Recognition of an inclusion body protein by a nanobody

The site on this inclusion body protein from Bacteroidota poses a mixed chemical problem. Its strands and loops set aromatic rings and accessible backbone groups among charged side chains, so a binder must cover nonpolar surface while compensating the polar groups it takes out of water. The structures and binding effects described here are all inferred by computation rather than observed.

Target sequence: MPNKVINVNIVIDTSRLMNDIKNPSKDQNNPTGINHTYQYMVVSDGASISGQGTGDLSFQAKQGDVVRFYATSEYDNFDQPVIVYSLFKFGGDDVFLKPNFEFQAFPGHDTIVPSGFNPLSVKKVQQDFWFAQNTVNKKGTENYGLRFALYDTDLNLYGYFQWDPTIIAK

Starting nanobody sequence: QVQLVEYGGGSVQAGGYLRLSCVASGSIDNNWVVGWYRQAPGKERELVASILGINYTYYADSVKGRFTISRDNAKNTVYLQMNSLKPEDTAVYYCAAHNVLTNTDAYWGQGTQVTVSS

Structure prediction before any mutation:
């Protein structure tokens, strides 16, 4: 079977996070640690084995597969946007080739937006995409650290956060 | 650039103890994960313990309760205290470090042999 790209989308419950943590760290080098209940990770199709929609994820992957992480607020970053800025190995097996995921930008990527709803009509627009990418080295269990920034609705920094997701490649 | 040198390897009987040291060139600040890996002949390299900054530690199940990782920032050194050693702990032990904010690969030491005899 040829190698594939596995896309993992992370949704952060930013409203609950802001309600629970009123004064998070403003130092990106010392983010506020949070538990695993604010994060919902979704991976496509038969890639998920367990932990779909949770802060820890098990999915099928083999050597040479590429994994990409995207993150957004529960408002699709329209409000209270989140920006992941570090995704690094902390424990477990060397599931990925590099200890850190590398951030990639794909500017000007074609996508579809609605242009009307009765009847449904669409148009192509160009959008920039940003994700963290690494390559699977082997199957196993890896503990990562993930750090992100959260901004409020006015786009002012609210704080820096981290948690340590478990990723299992089977 | 960071260079890592391991110290403290040697031979010990089962039930014994050893303390490994990983000395880094330059300052390893709180944004660095430092880990101890081991590799026995014919086996894949495995992470046994790691530390991020001074407070966050990870241990492989095979060493929990027996090994303790710690860090001395003043000496720029990370330690692995290995107690209740077993023959299956026999391996070359490597120190590795990576900065969580950069895209650089990990830095690796050259390794130190630990041999545990029955």
């Amino acid at each position: 079977m040829p190698n594939k790209v596995i896309n993992v989308n992370i949704v952060i419950d930013t409203s609950r996070l802001m309600n629970d943590i009123k004064n998070p760290s403003k130092d990106q080098n010392n983010p506020t640690g949070i538990n695993h209940t604010y994060q919902y990770m979704v991976v496509s199709d038969g890639a998920s084995i367990s932990g779909q929609g949770t802060g820890d994820l098990s999915f099928q992957a083999k050597q040479g597969d590429v994994v990409r992480f995207y993150a957004t607020s529960e408002y699709d970053n329209f409000d209270q946007p989140v920006i992941v800025y570090s995704l690094f190995k902390f424990g477990g097996d060397d599931v990925f080739l590099k200890p850190n995921f590398e951030f990639q930008a794909f500017p000007g990527h074609d996508t579809i937006v609605p242009s009307g709803f009765n009847p449904l009509s669409v148009k192509k627009v160009q959008q920039d995409f940003w994700f963290a990418q690494n390559t699977v080295n082997k199957k196993g269990t890896e503990n990562y650290g993930l750090r992100f920034a959260l901004y409020d609705t006015d786009l002012n920094l609210y704080g820096y956060f981290q948690w340590d997701p478990t990723i299992i490649a089977k | 650039q960071v260079q890592l040198v391991e110290y403290g390897g040697g031979s010990v009987q089962a039930g014994g103890y050893l303390r490994l040291s990983c000395v880094a060139s330059g300052s390893i600040d709180n944004n660095w994960v430092v880990g101890w890996y081991r590799q026995a002949p014919g086996k894949e390299r495995e992470l046994v313990a790691s530390i991020l900054g001074i407070n966050y530690t990870y241990y492989a199940d095979s060493v929990k309760g027996r090994f303790t990782i710690s860090r001395d920032n003043a000496k720029n050194t990370v330690y692995l205290q290995m107690n209740s050693l077993k023959p299956e702990d026999t391996a070359v032990y490597y120190c590795a470090a990576h900065n969580v904010l950069t895209n650089t690969d990990a830095y690796w030491g050259q390794g130190t042999q630990v041999t545990v005899s029955s």

Numbering is sequential along each chain and follows no antibody scheme. At the start, binder Val33, Leu52, Tyr56, Tyr58 and Val100 gather around target Phe88 and Phe90, while CDR3 hydrogen-bonds to target Ser86, Lys89 and Asn100. Each variant is made from, and compared with, the best design so far, called the parent.

1. In this binder, p.Leu52Gly with p.Tyr58Glu is predicted to reduce binding sharply. Both CDR2 residues rest on target Phe90 in the parent, where the leucine also meets target Phe88 and the tyrosine hydrogen-bonds to the backbone of target Gly92. The variant has no reliable pose. Removing nonpolar cover and adding a charge beside the rings is a plausible cause. The parent stays.

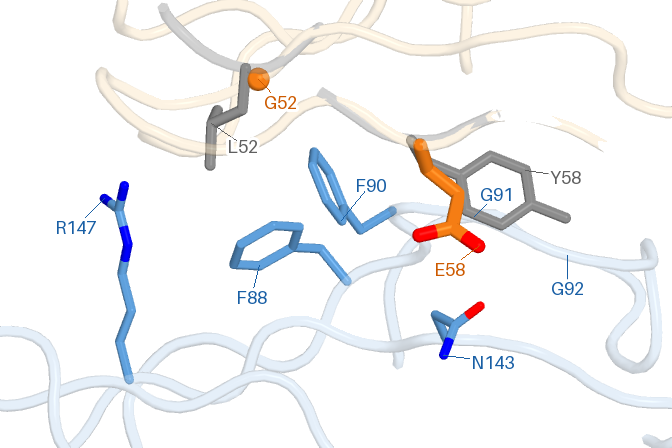
Replacements p.Leu52Gly and p.Tyr58Glu are laid onto the parent's pose near target Phe88 and Phe90, with old side chains gray, new ones orange and target residues blue. In every panel, a dashed line is a polar contact in that particular model; the text follows the consensus of the predictions, so the two can differ.

2. What p.Asn31Tyr, p.Ile51Tyr and p.Asn103Lys do together is greatly reduce predicted binding. Binder Asn31, in CDR1, hydrogen-bonds to target Arg147, whereas binder Ile51 and Asn103 only graze the site. The variant cannot be placed with confidence, so loss of that bond and added bulk remain conjectural causes. None is kept.

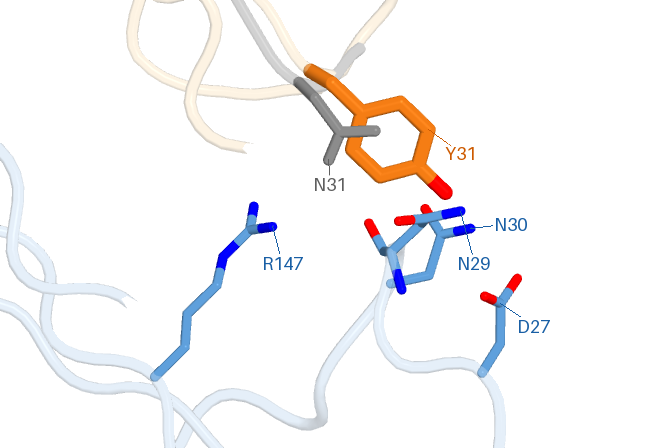
Replacement p.Asn31Tyr is shown on the parent's pose beside target Asn29 and Arg147.

3. The model's output for p.Thr57Ser, p.Asn99Val and p.Asp105Leu is severely impaired binding. In the parent, Thr57 and Asp105 lie lightly against target Phe90 and Lys98, respectively, and Asn99 bonds to target Asn100 through backbone atoms that valine shares. These contacts do not explain why no dependable pose emerges. The parent is retained.

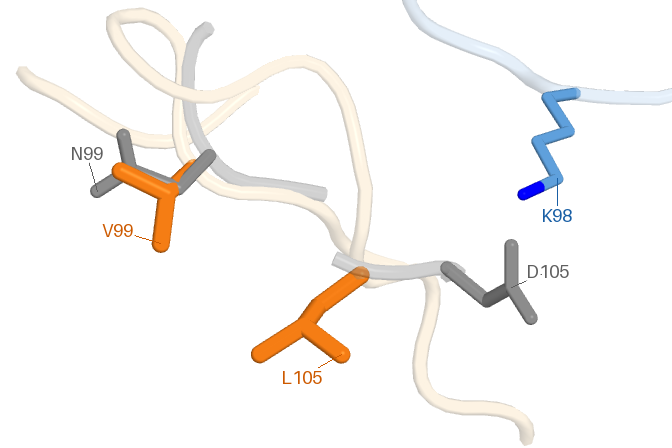
Replacements p.Asp105Leu and p.Asn99Val are shown on the parent's pose with target Lys98.

4. In this binder, p.Tyr56Glu with p.Leu101Phe strongly reduces computed binding. Binder Tyr56 lies against target Phe90, while binder Leu101 skims target Asn29, Ser86 and Arg147. Glutamate may cover the ring poorly and repel nearby target Asp164, but the variant's pose is uncertain and the new phenylalanine could also be responsible. Both are discarded.

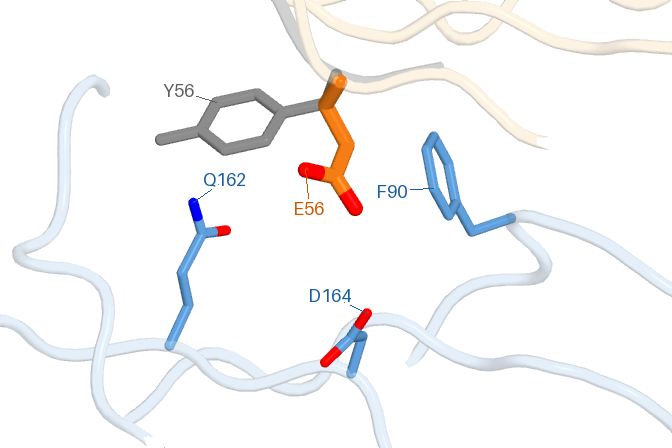
Replacement p.Tyr56Glu is laid onto the parent's pose near target Phe90, Gln162 and Asp164.

5. What p.Asn31Arg and p.His98Asn do is leave predicted binding about as it was. The parent's Asn31 bonds to target Arg147, and its His98 bonds to the backbone of target Lys89 and rests against target Pro99. The variant adopts a different pose, with the arginine just reaching target His109 and the new asparagine brushing the target's amino terminus. The result therefore says little about tolerance in the original pose, and the parent stays.

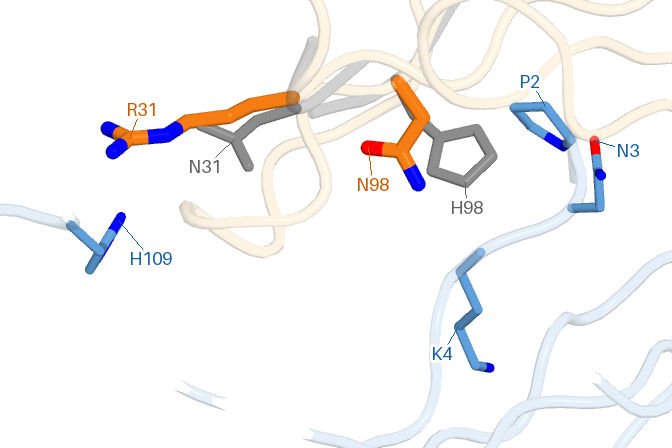
Replacements p.His98Asn and p.Asn31Arg appear near target Pro2, Asn3, Lys4 and His109, with the parent laid onto the new pose.

6. For p.Tyr58Ala with p.Val100Phe, the model gives greatly impaired binding. Alanine removes the ring that covers target Phe90 and Gly91. Binder Val100 fits against target Phe88 while its backbone bonds to target Ser86, an arrangement that a larger side chain may disrupt. No credible pose is available to confirm this, and neither replacement is kept.

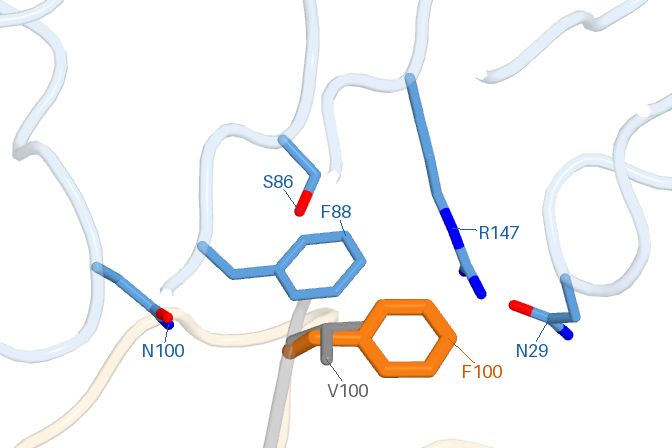
Replacement p.Val100Phe is shown on the parent's pose among target Ser86, Phe88 and Arg147.

7. In this binder, p.Asn31Gln with p.Tyr56Lys is predicted to boost binding greatly. Glutamine, one methylene longer than asparagine, keeps the bond to target Arg147 and also reaches target Asn29, lying against it and hydrogen-bonding to its backbone. Lysine preserves the tyrosine's contact with target Phe90 and adds a salt bridge to target Asp164. A hydrocarbon stem ending in a positive charge seems well matched to a ring beside a carboxylate, although the two replacements' contributions cannot be separated. This variant becomes the parent.

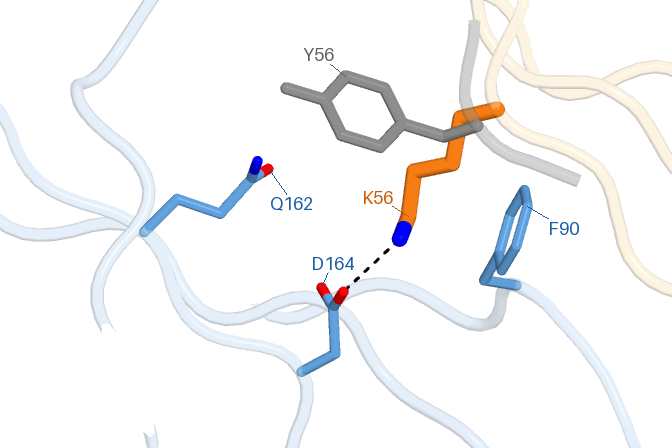
Replacement p.Tyr56Lys is shown with target Phe90, Gln162 and Asp164.

8. The effect of p.Leu52Met with p.Lys56Pro is to reduce modelled binding steeply. Proline cannot make the lysine's salt bridge to target Asp164 and constrains the CDR2 backbone, while methionine may fit target Phe88 and Phe90 less closely than branched leucine. The variant finds no convincing pose, and the parent stands.

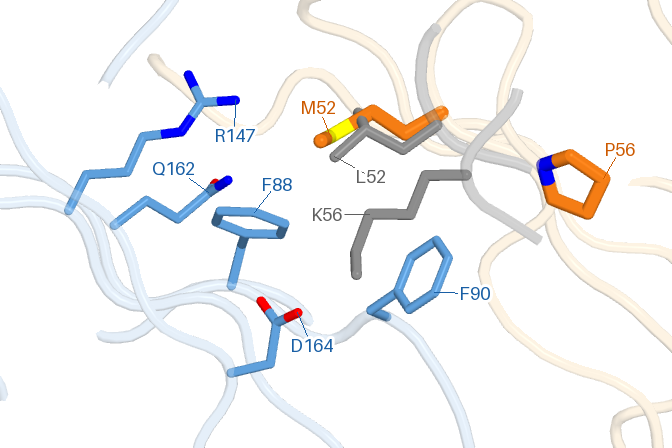
Replacements p.Leu52Met and p.Lys56Pro are laid onto the parent's pose near target Phe88, Phe90 and Asp164.

9. The model's output for p.Thr102Met with p.Ala106Tyr is improved binding. In CDR3, Thr102 offers a backbone bond to target Asn100, whereas methionine extends across target Val84, Tyr85, Ser86 and Phe103. Tyrosine settles against target Pro99, which alanine scarcely reaches. Binder Leu101 leaves target Tyr85 and takes over the bond to target Asn100, and binder Asn103 gains hydrogen bonds to the backbone of target Phe101 and Phe103. Added nonpolar burial and backbone pairing probably both help. The pair is carried into the new parent.

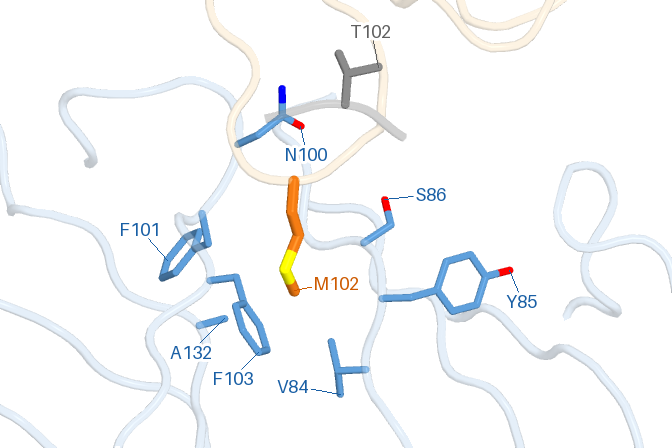
Replacement p.Thr102Met appears beside target Val84, Tyr85, Ser86 and Phe103, with the earlier binder laid onto the new pose.

10. In this binder, p.Ile51Tyr with p.Tyr106Trp is expected to reduce binding severely. Binder Ile51 has only marginal contact with target Phe90, and binder Tyr106 rests on target Pro99. The larger rings might distort CDR2 or crowd the proline, but no trustworthy pose distinguishes these possibilities. The parent is unchanged.

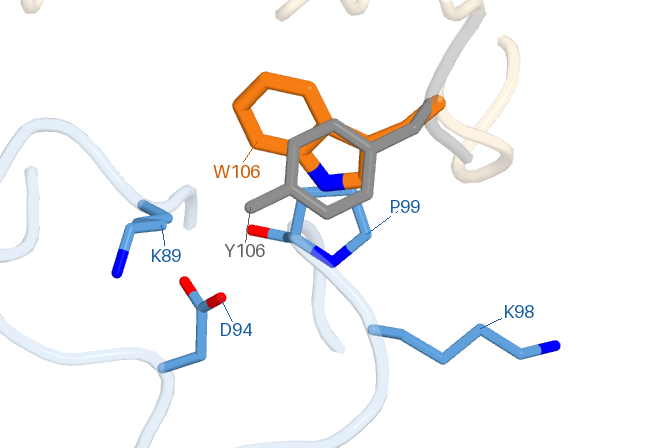
Replacement p.Tyr106Trp is shown on the parent's pose near target Lys89, Lys98 and Pro99.

11. What p.Val33Leu, p.Ile51Leu and p.Val100Phe do is sharply reduce predicted binding. Both parent valines lie against target Phe88, while the isoleucine is peripheral. The pose becomes uncertain although all three positions stay nonpolar, which suggests, as variant 6 does, that size and shape matter around this ring. None is carried forward.

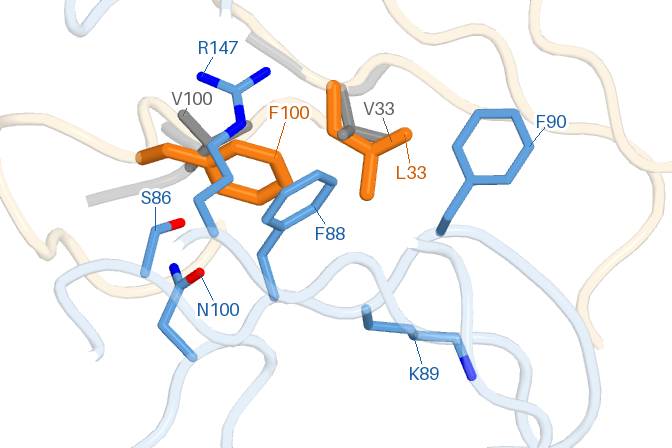
Replacements p.Val100Phe and p.Val33Leu are laid onto the parent's pose around target Phe88 and Phe90.

12. For p.Val33Tyr, p.Lys56Arg and p.Val100Met, the model returns heavily impaired binding. Arginine could in principle preserve the salt bridge to target Asp164, so enlarging the valines beside target Phe88 is the likelier cause. With no settled pose, this remains an inference. The parent stays.

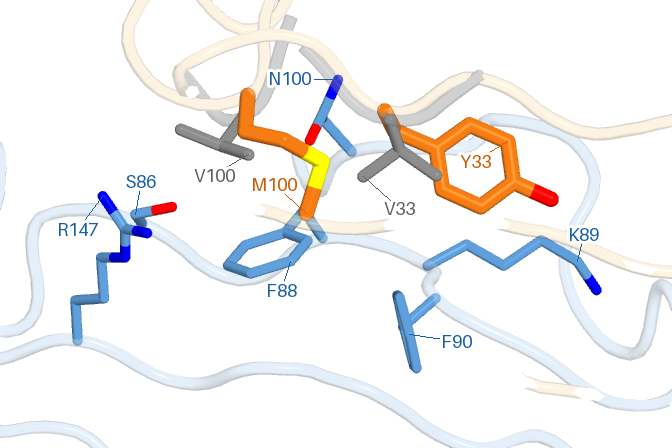
Replacements p.Val100Met and p.Val33Tyr are shown on the parent's pose with target Ser86, Phe88 and Phe90.

13. In this binder, p.Tyr58Ala with p.Asn103Gly does not appreciably alter computed binding. Alanine still meets target Phe90 but gives up target Gly91 and Gly92. Glycine loses the asparagine's contacts with target Glu102 and Phe103 yet keeps its backbone pairing with target Phe101. Neither original side chain appears essential here, which points toward p.Val100Phe as the trouble in variant 6, albeit in a different parent. Neither replacement is adopted.

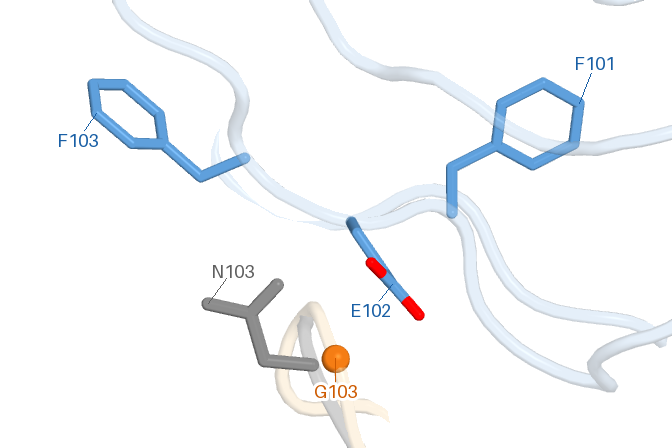
Replacement p.Asn103Gly is shown beside target Phe101, Glu102 and Phe103.

14. What p.Ile51Asp and p.Tyr58Lys do is reduce modelled binding drastically. The parent's isoleucine grazes target Phe90, and its tyrosine covers target Phe90 through Gly92; the variant has no reliable placement. Since alanine is tolerated at binder position 58, the introduced charges or a disturbance of CDR2 at position 51 seem likelier causes than loss of the ring. The parent is retained.

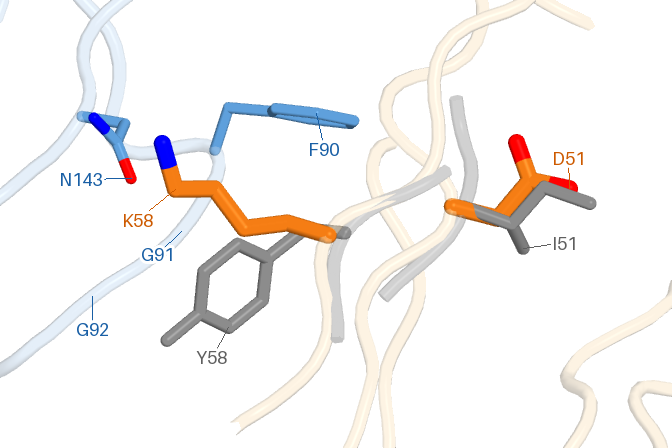
Replacements p.Tyr58Lys and p.Ile51Asp are laid onto the parent's pose near target Phe90, Gly91 and Gly92.

15. The model's output for p.Gln31Tyr with p.Asn103Tyr is impaired binding. Binder Tyr31 still touches target Asn29 but lacks the glutamine's hydrogen bonds to it and to target Arg147. Binder Tyr103 lies along target Asn100 through Glu102 without the asparagine's bonds to the target backbone. Binder Met102 withdraws from target Val84 and Tyr85 and, with binder His98, replaces Leu101 in bonding to target Asn100. The new contacts apparently fail to repay those lost, and the parent stands.

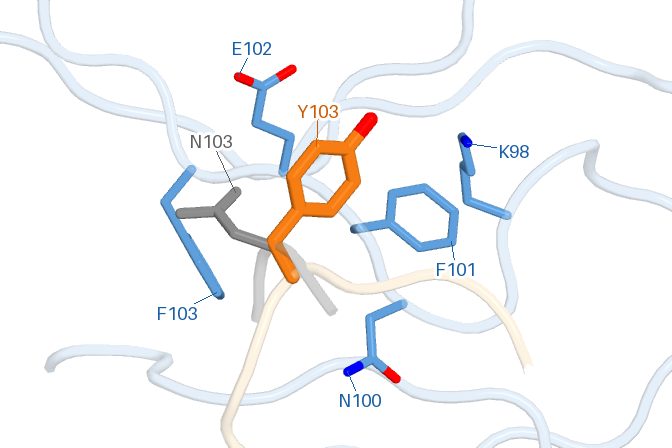
Replacement p.Asn103Tyr is shown with target Asn100, Phe101, Glu102 and Phe103.

16. In this binder, p.Tyr58Leu, p.His98Trp and p.Leu101Ser together boost predicted binding. Leucine covers target Phe90, Gly91 and Asn143 without the tyrosine's bond to target Gly92. Tryptophan keeps the histidine's contacts with target Lys89 and Pro99, though not Phe88, and serine only brushes target Asn100, losing a backbone bond. Elsewhere, binder Tyr37 gains contact with target Asp94 and binder Met102 with target Ala132, while binder Val33 leaves target Phe90. A better overall fit is plausible, but the contacts single out no cause. All three are kept.

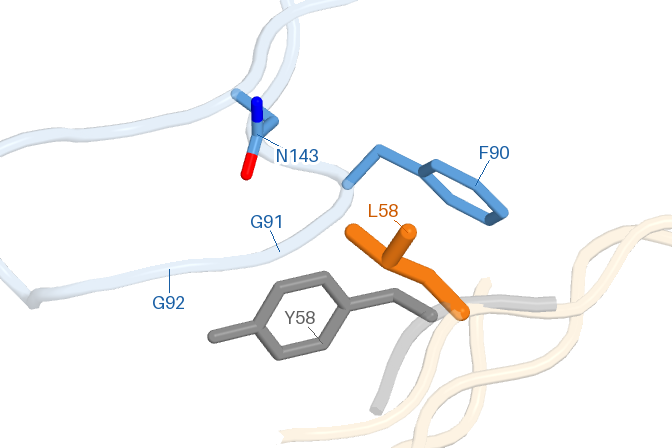
Replacement p.Tyr58Leu is shown with target Phe90, Gly91, Gly92 and Asn143.

Variant 16 is the best design overall, with a confidently modelled interface and far better predicted binding than the start. It carries p.Asn31Gln, p.Tyr56Lys, p.Tyr58Leu, p.His98Trp, p.Leu101Ser, p.Thr102Met and p.Ala106Tyr.

Final nanobody sequence: QVQLVEYGGGSVQAGGYLRLSCVASGSIDNQWVVGWYRQAPGKERELVASILGINKTLYADSVKGRFTISRDNAKNTVYLQMNSLKPEDTAVYYCAAWNVSMNTDYYWGQGTQVTVSS

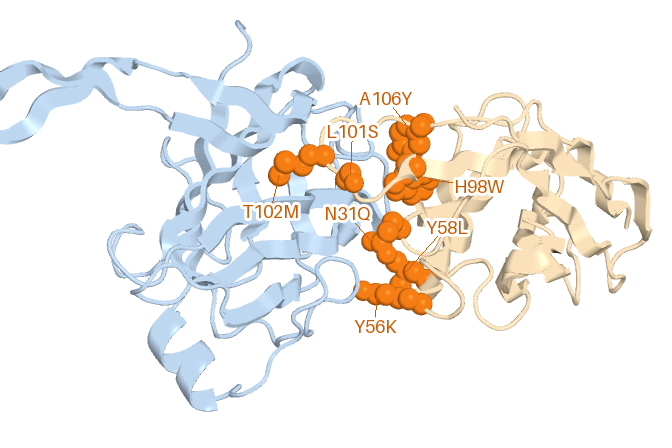
The final complex is shown with the target pale blue, the binder pale orange and side chains that differ from the start as orange spheres.

The predictions favor compact nonpolar cover for target Phe88 and Phe90, supplied by binder Val33, Leu52, Leu58 and Val100. Around that center they favor polar side chains with reach: binder Gln31 toward target Asn29 and Arg147, and binder Lys56 toward target Asp164. In CDR3 they favor methionine at 102 for the patch around target Tyr85, aromatic residues at 98 and 106 against target Pro99, and a small residue at 103 that pairs with the target backbone. Binder Glu44 and Ser50 hold polar contacts with target Lys138 and the Phe90 backbone, but are untested.

The predictions disfavor designs that enlarge binder Val33 or Val100, replace Ile51 or Leu52, or place tyrosine at 31, glutamate or proline at 56, or a charge at 58. Because every replacement is tested in combination, each of these preferences is an inference from the pattern across variants.